Tuning a nanobody against acetolactate synthase

How does a binder grip a surface where aromatic rings, charged side chains and polar backbone groups lie side by side? Covering a ring can be rewarding, but a polar group stripped of water needs a new partner. This site on acetolactate synthase from Donghicola, built largely from strands and the end of the chain, poses that problem to a nanobody. All structures here, and all judgments of whether binding improves, worsens or holds steady, are computed rather than measured.

The target sequence: MSVVRISVFVALFGAATTAAGQEGAPTVPSGLDLSLQEVILENLPDGKVQARYRYLAPDLADAGYDRVAGDFPALCDQYALPELTGQGHDVAHIILSMSDRPVVFGDSDPEAVQFFEAFSVTDATCVWEAF

The starting nanobody: QVQLQESGGGLVQAGGSLRLSCAASGSTVSSHTMGWYRQAPGKEREFVAAINPGGSTKYADSVKGRFTISRDNAKNTVYLQMNSLKPEDTAVYYCAVITLANGRKYYWGQGTQVTVSS

Folding the sequences together gives this model.
Amino acid sequence: MSVVRISVFVALFGAATTAAGQEGAPTVPSGLDLSLQEVILENLPDGKVQARYRYLAPDLADAGYDRVAGDFPALCDQYALPELTGQGHDVAHIILSMSDRPVVFGDSDPEAVQFFEAFSVTDATCVWEAF
Amino acid sequence: QVQLQESGGGLVQAGGSLRLSCAASGSTVSSHTMGWYRQAPGKEREFVAAINPGGSTKYADSVKGRFTISRDNAKNTVYLQMNSLKPEDTAVYYCAVITLANGRKYYWGQGTQVTVSS
């Protein structure tokens, strides 16, 4: 898995790849305020793509997982998958995360509250990937 | 580090029941998907059941309707109730925690043997 394939703004001063694929404030069933921190794309051996959509949710700790559980499939079906297919990707997996504070990908922050869910793509639909 | 310890395995006659337990210690397992896998001699480890933090569950077709996964967050424990056991259920049963923060990683217990006699 190559986790360094991301939409990149860092250290680019005028040659940046367009960030049109990053979403700002999606509407979700819980009503929780979310903003997209980053999208990380990885090319898989079969030519398909795995994507990580990393969201910030400042109120996540107070909300808890039970409140936001329904947000994950909504984010996948209504925001992540349509965006990726609109960009021409053949999507195999989408991993969604919520964090109450910014965490650099690959780092640990024991004080951050984070939730993750994974989906596989079947018939243009996100299916919860238990394992 | 997450540490997982299975218990409750043993020898049981076909048609009988067992309840497996998986005690977790270490990091915040209550915020992760937990599951059960099994491995019979000479076969690949296969998925049995999973439960996410919100209580949604998934089962392999071969156990659906006979096995029930549940969790007790106060005890940091996941259970597998196995009813109507068949000789084909004979395997070492492994508890797992799945993390997604840096790729998909599995943390495994040591396993508990279940033997179903005909």

Residues are numbered sequentially along each chain, without an antibody numbering scheme. Each trial makes one replacement in the incumbent, the best design so far, within the binding loops CDR1, CDR2 and CDR3.

Problem. The binder's Asn52, in CDR2, rests against target Trp128. What happens with valine in place of Asn52?

Solution. Predicted affinity falls, and asparagine stays. The variant cannot be placed reliably on the target, so any explanation is tentative, but the position may need a polar amide.

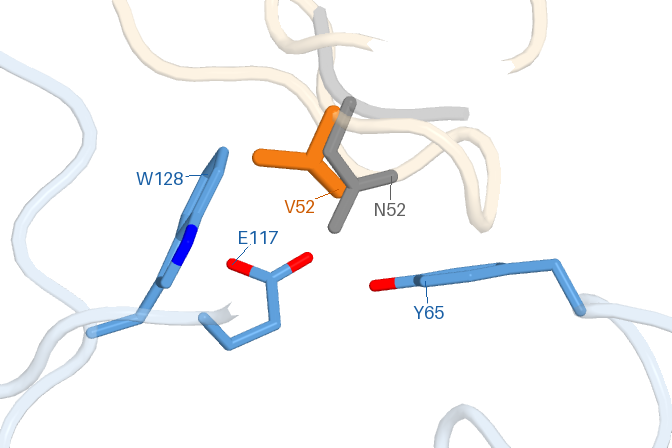
Valine (orange) in place of Asn52 (gray), overlaid on the earlier pose, with target Tyr65, Glu117 and Trp128 (blue). Only one of the repeated predictions is pictured each time, with dashes for its possible hydrogen bonds; a bond that most other predictions lack is treated as absent in the text.

Problem. Met34, in the binder's CDR1, only grazes target Phe131. How does asparagine in place of Met34 fare?

Solution. It scores below the incumbent and is dropped, with no dependable model of the complex. This position usually faces a nanobody's core, so a polar residue may unsettle the loop's support.

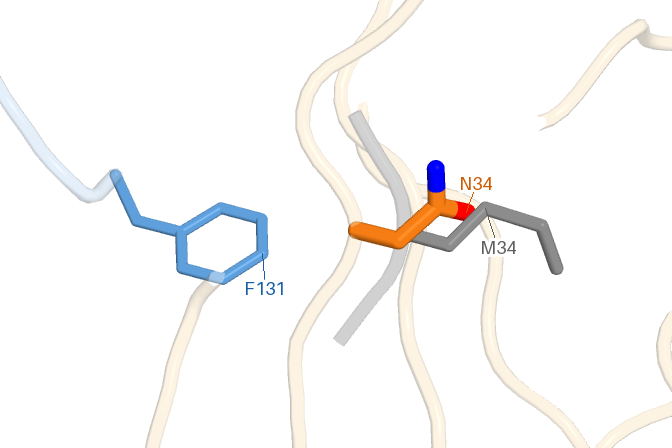
Asparagine in place of Met34, with target Phe131.

Problem. The binder's Arg104, in CDR3, forms a salt bridge with target Glu129. What does isoleucine in place of Arg104 do?

Solution. The variant is predicted to bind more tightly and becomes the incumbent. Ile104 lies against target Phe131, which also gains a contact from binder Leu100 and a hydrogen bond to its backbone from binder Tyr106. The binder's Phe47 and Ile98 lose their packing on Phe131, and its Lys58 leaves target Ala130. Covering the aromatic ring probably repays more than a salt bridge that competes with water.

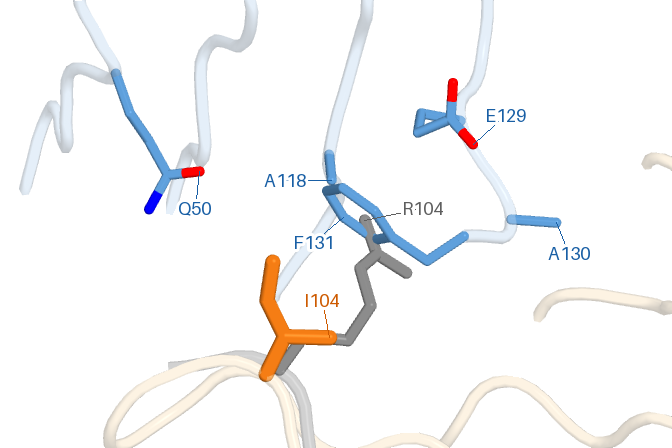
Isoleucine in place of Arg104, with target Gln50, Ala118, Glu129, Ala130 and Phe131.

Problem. Ala50, in the binder's CDR2, just reaches target Trp128 and Ala130. What follows from isoleucine in place of Ala50?

Solution. The replacement is predicted to be severely damaging, and alanine remains. No convincing bound arrangement emerges, perhaps because the branched side chain needs more room than exists.

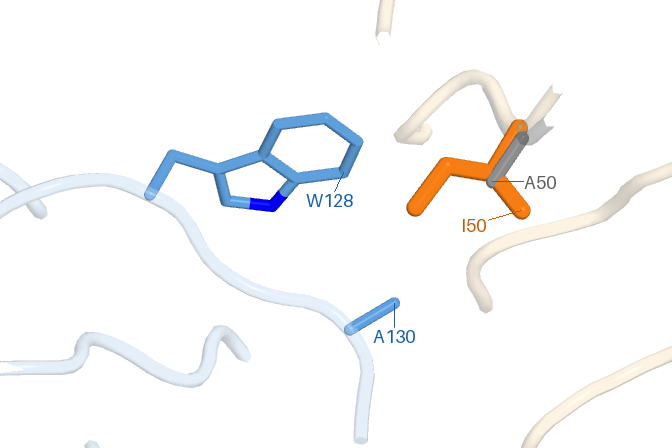
Isoleucine in place of Ala50, with target Trp128 and Ala130.

Problem. The binder's Ala101, in CDR3, sits against target Phe116. How does glutamate in place of Ala101 compare?

Solution. It is predicted to bind more weakly and is set aside. Glutamate still meets Phe116, so the contacts do not explain the loss, though holding a charge beside a nonpolar ring may be costly.

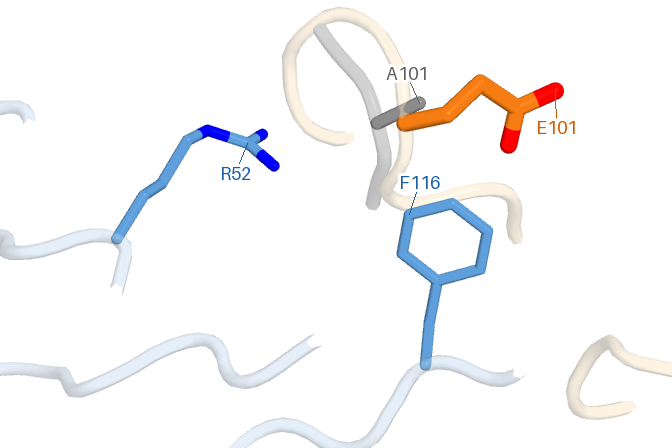
Glutamate in place of Ala101, the old binder overlaid on the new pose, with target Arg52 and Phe116.

Problem. The binder's Ala50 still brushes target Trp128 and Ala130. What about glycine in place of Ala50?

Solution. Predicted affinity falls, so alanine is kept. The light contacts persist, while binder Phe47 gains packing on target Ala130 and binder Lys58 a salt bridge to target Glu129. Those gains cannot account for a loss. Alanine may steady the backbone better than glycine while fitting where isoleucine cannot.

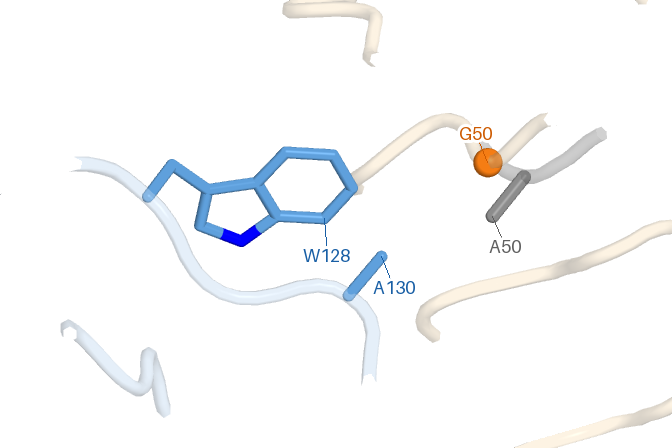
Glycine in place of Ala50, with target Trp128 and Ala130.

Problem. Return to the binder's Ala101, beside target Phe116. What is the effect of valine in place of Ala101?

Solution. The variant scores far below the incumbent and is discarded. Its position on the target is uncertain. Since glutamate also loses here, this part of CDR3 probably prefers a small residue, with branching near the backbone especially awkward.

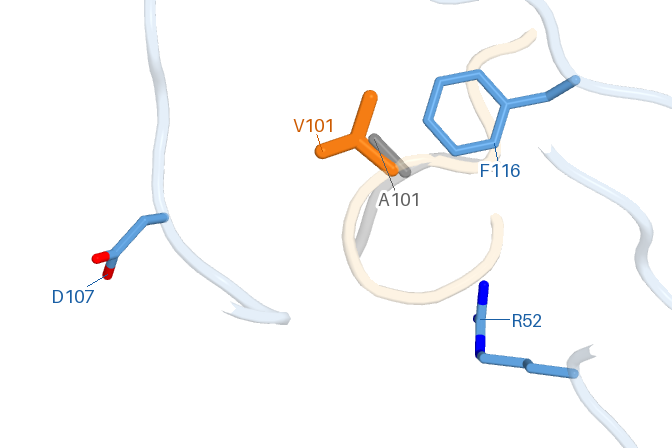
Valine in place of Ala101, with target Arg52, Asp107 and Phe116.

Problem. Ile98, in the binder's CDR3, now makes only glancing contact with target Ala130. Does valine in place of Ile98 matter?

Solution. The replacement is predicted to be neutral, and the incumbent stands. Valine keeps the same faint contact, suggesting that isoleucine's extra carbon contributes little.

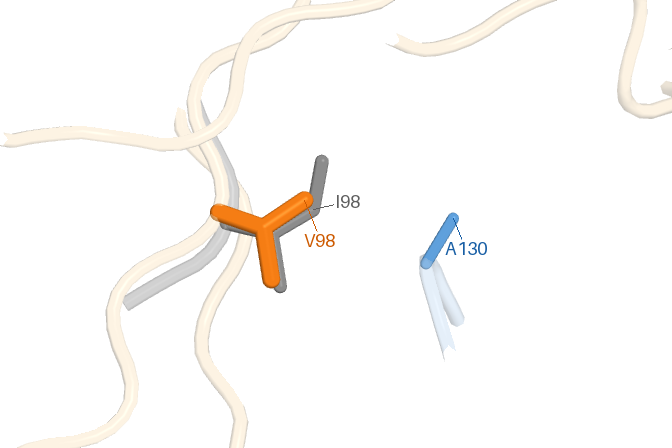
Valine in place of Ile98, with target Ala130.

Problem. The binder's Tyr106, in CDR3, hydrogen-bonds to the backbone of target Phe131. What comes of histidine in place of Tyr106?

Solution. Predicted affinity rises, and histidine is carried forward alongside Ile104. It keeps the hydrogen bond and also packs against Phe131. The smaller ring seems able to do both jobs at once.

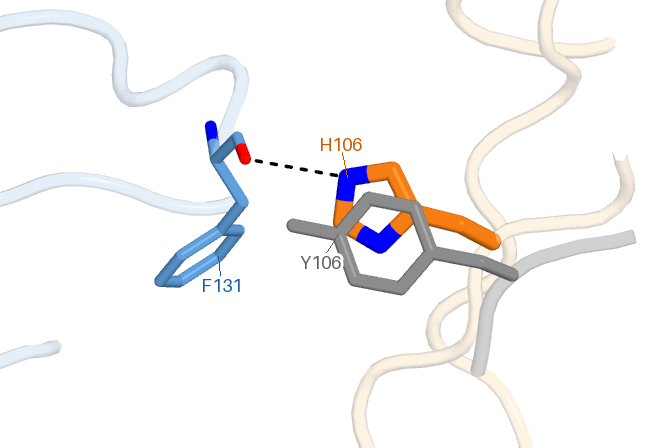
Histidine in place of Tyr106, with target Phe131.

Problem. The binder's Asn52 remains against target Trp128. How does leucine in place of Asn52 perform?

Solution. It is predicted to be strongly deleterious and is not adopted. No trustworthy complex results. Leucine is close to asparagine in shape, so its loss, together with valine's, points to a need for polarity.

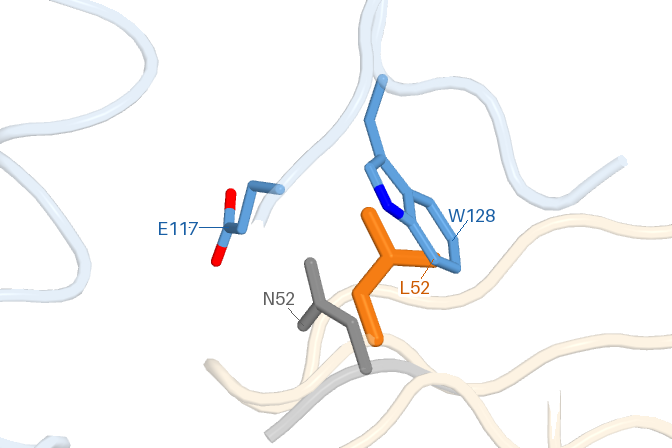
Leucine in place of Asn52, overlaid on the earlier pose, with target Glu117 and Trp128.

Problem. Pro53, in the binder's CDR2, leans on target Tyr65. What changes with phenylalanine in place of Pro53?

Solution. The variant scores about level with the incumbent, so proline stays. Phenylalanine also meets Tyr65, and binder Ser31 gains contacts with target Tyr65 and Phe115, plus a hydrogen bond to the backbone of target Phe116. Binder Lys58 loses its hydrogen bond to the backbone of target Trp128. The added contacts bring no clear predicted benefit.

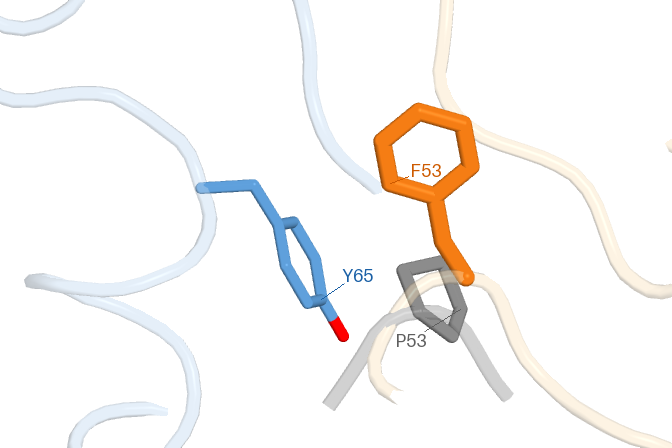
Phenylalanine in place of Pro53, with target Tyr65.

Problem. The binder's Ile104 touches target Ile95 and Phe131. What results from glutamine in place of Ile104?

Solution. The variant is predicted to bind more weakly, and isoleucine is retained. The nanobody sits differently, with glutamine only skimming target Asp46, Gln50 and His93. As both arginine and glutamine trail isoleucine, this patch appears to favor a nonpolar partner.

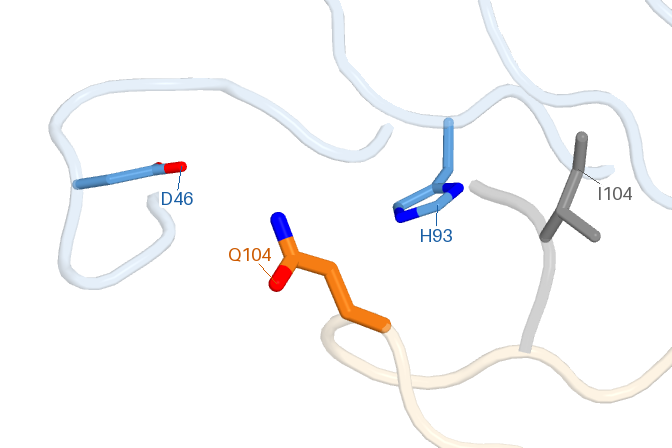
Glutamine in place of Ile104, the old binder overlaid on the new pose, with target Asp46 and His93.

Problem. The binder's His106 lies against target Phe131 and hydrogen-bonds to its backbone. How does tryptophan in place of His106 fare?

Solution. Predicted affinity falls sharply, and histidine stays. Tryptophan finds no consistent contact, and the nanobody shifts. Binder Tyr37 loses its hydrogen bond to the Phe131 backbone, while binder Lys58 loses both its hydrogen bond and its packing with target Trp128. The order of histidine, tyrosine and tryptophan suggests limited space.

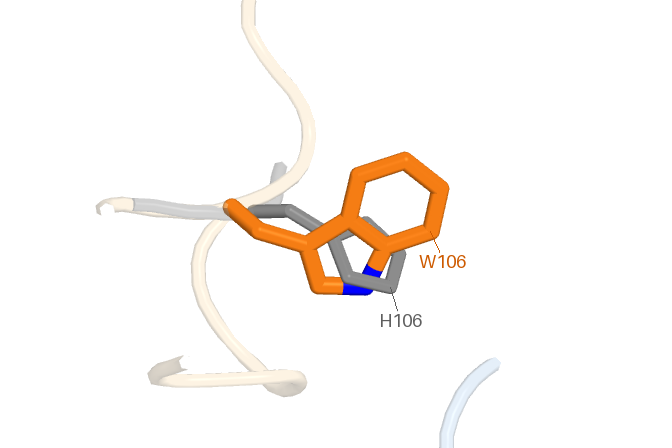
Tryptophan in place of His106, the old binder overlaid on the new pose, with no target residue near enough to draw.

Problem. Ser56, in the binder's CDR2, contacts target Trp128. What does asparagine in place of Ser56 bring?

Solution. It is predicted to be tolerated without clear gain, leaving the incumbent unchanged. The Trp128 contact persists. Binder Asn52 gains a hydrogen bond to target Glu117 as binder Lys58 loses one to the Trp128 backbone, possibly an even trade.

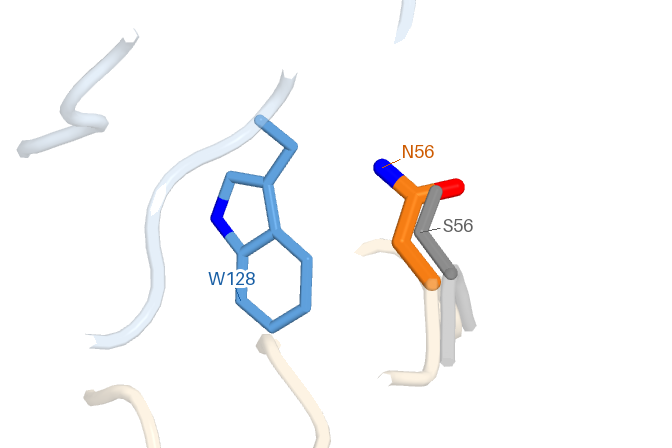
Asparagine in place of Ser56, with target Trp128.

Problem. With the binder's Ser56 still against target Trp128, what does leucine in place of Ser56 bring?

Solution. This replacement is predicted to be advantageous and joins the incumbent. Leucine rests on Trp128, and binder Ser31 gains contact with target Phe115. Binder Asn52 and Lys58 gain and lose the same hydrogen bonds as in the asparagine variant, so the likelier source of improvement is leucine's nonpolar surface against the indole ring.

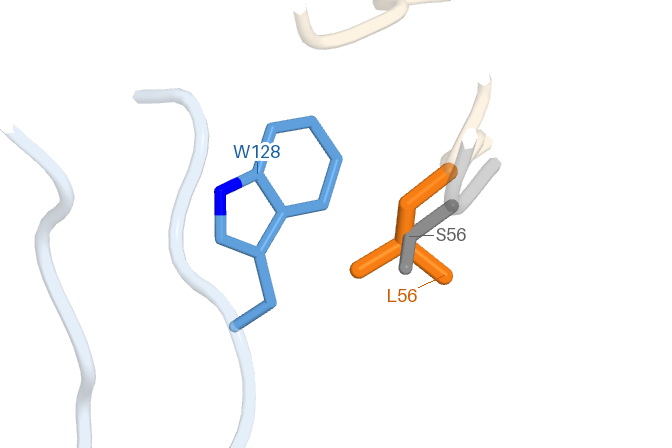
Leucine in place of Ser56, with target Trp128.

Problem. Ser31, in the binder's CDR1, now touches target Phe115. What happens with arginine in place of Ser31?

Solution. The variant scores below the incumbent and is dropped. Arginine makes no lasting contact, and binder Leu100 loses its packing on target Ile95. A long, charged side chain may be unable to settle where serine fits.

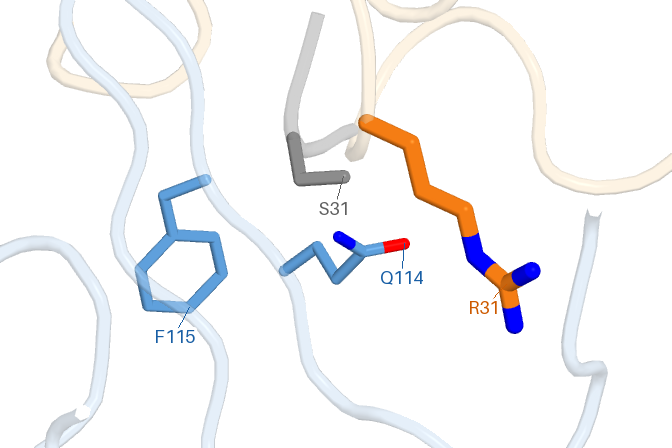
Arginine in place of Ser31, with target Gln114 and Phe115.

Problem. The binder's Pro53 still meets target Tyr65. With Leu56 now in the same loop, how does phenylalanine in place of Pro53 compare?

Solution. It is again predicted to be neutral, and proline remains. Phenylalanine keeps the Tyr65 contact, and binder Ser31 gains a hydrogen bond to the backbone of target Phe116. Either ring seems an adequate partner for the tyrosine.

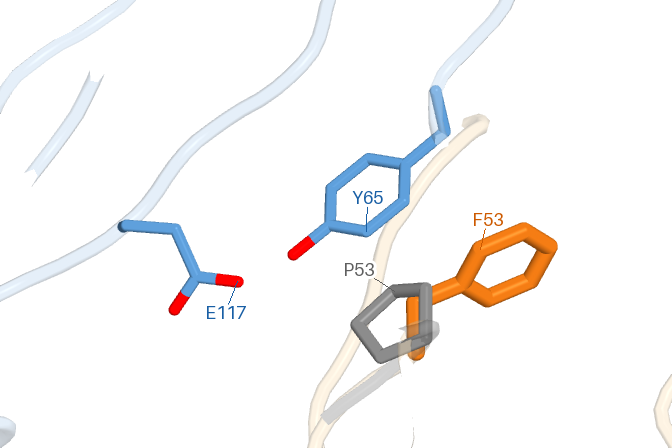
Phenylalanine in place of Pro53, with target Tyr65 and Glu117.

The best design overall carries leucine in place of Ser56, isoleucine in place of Arg104 and histidine in place of Tyr106. It scores far above the starting nanobody, and its interface is modelled with confidence.

Its sequence: QVQLQESGGGLVQAGGSLRLSCAASGSTVSSHTMGWYRQAPGKEREFVAAINPGGLTKYADSVKGRFTISRDNAKNTVYLQMNSLKPEDTAVYYCAVITLANGIKHYWGQGTQVTVSS

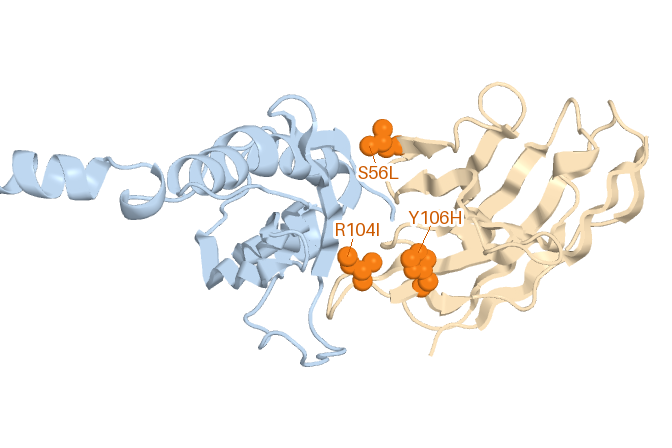
The final complex, with the target pale blue, the binder pale orange and the side chains that differ from the start as orange spheres.

What, then, does this target want? The predictions favor nonpolar cover for its aromatic residues, supported by hydrogen bonds. Around target Phe131, they favor an aliphatic side chain at binder position 104 and a compact hydrogen-bonding ring at 106, with framework Tyr37 also bonding to the target backbone. Around target Trp128, they favor leucine at binder position 56 and asparagine at 52, whose amide reaches target Glu117. Binder Thr33 and Lys58 complete that cluster, the lysine also pairing with target Glu129.

In the modelled interface, binder Leu100 spans target Ile95, Phe116, Glu117, Ala118 and Phe131, and the backbones of binder Leu100 and Gly103 hydrogen-bond to target Arg52, although no trial tests either position. Binder position 53 accepts proline or phenylalanine, and 98 accepts isoleucine or valine. Elsewhere on the binder, the predictions favor keeping alanine at 50 and 101, serine at 31 and methionine at 34, and avoiding aliphatic residues at 52, polar or charged ones at 104, and a ring as large as tryptophan's at 106.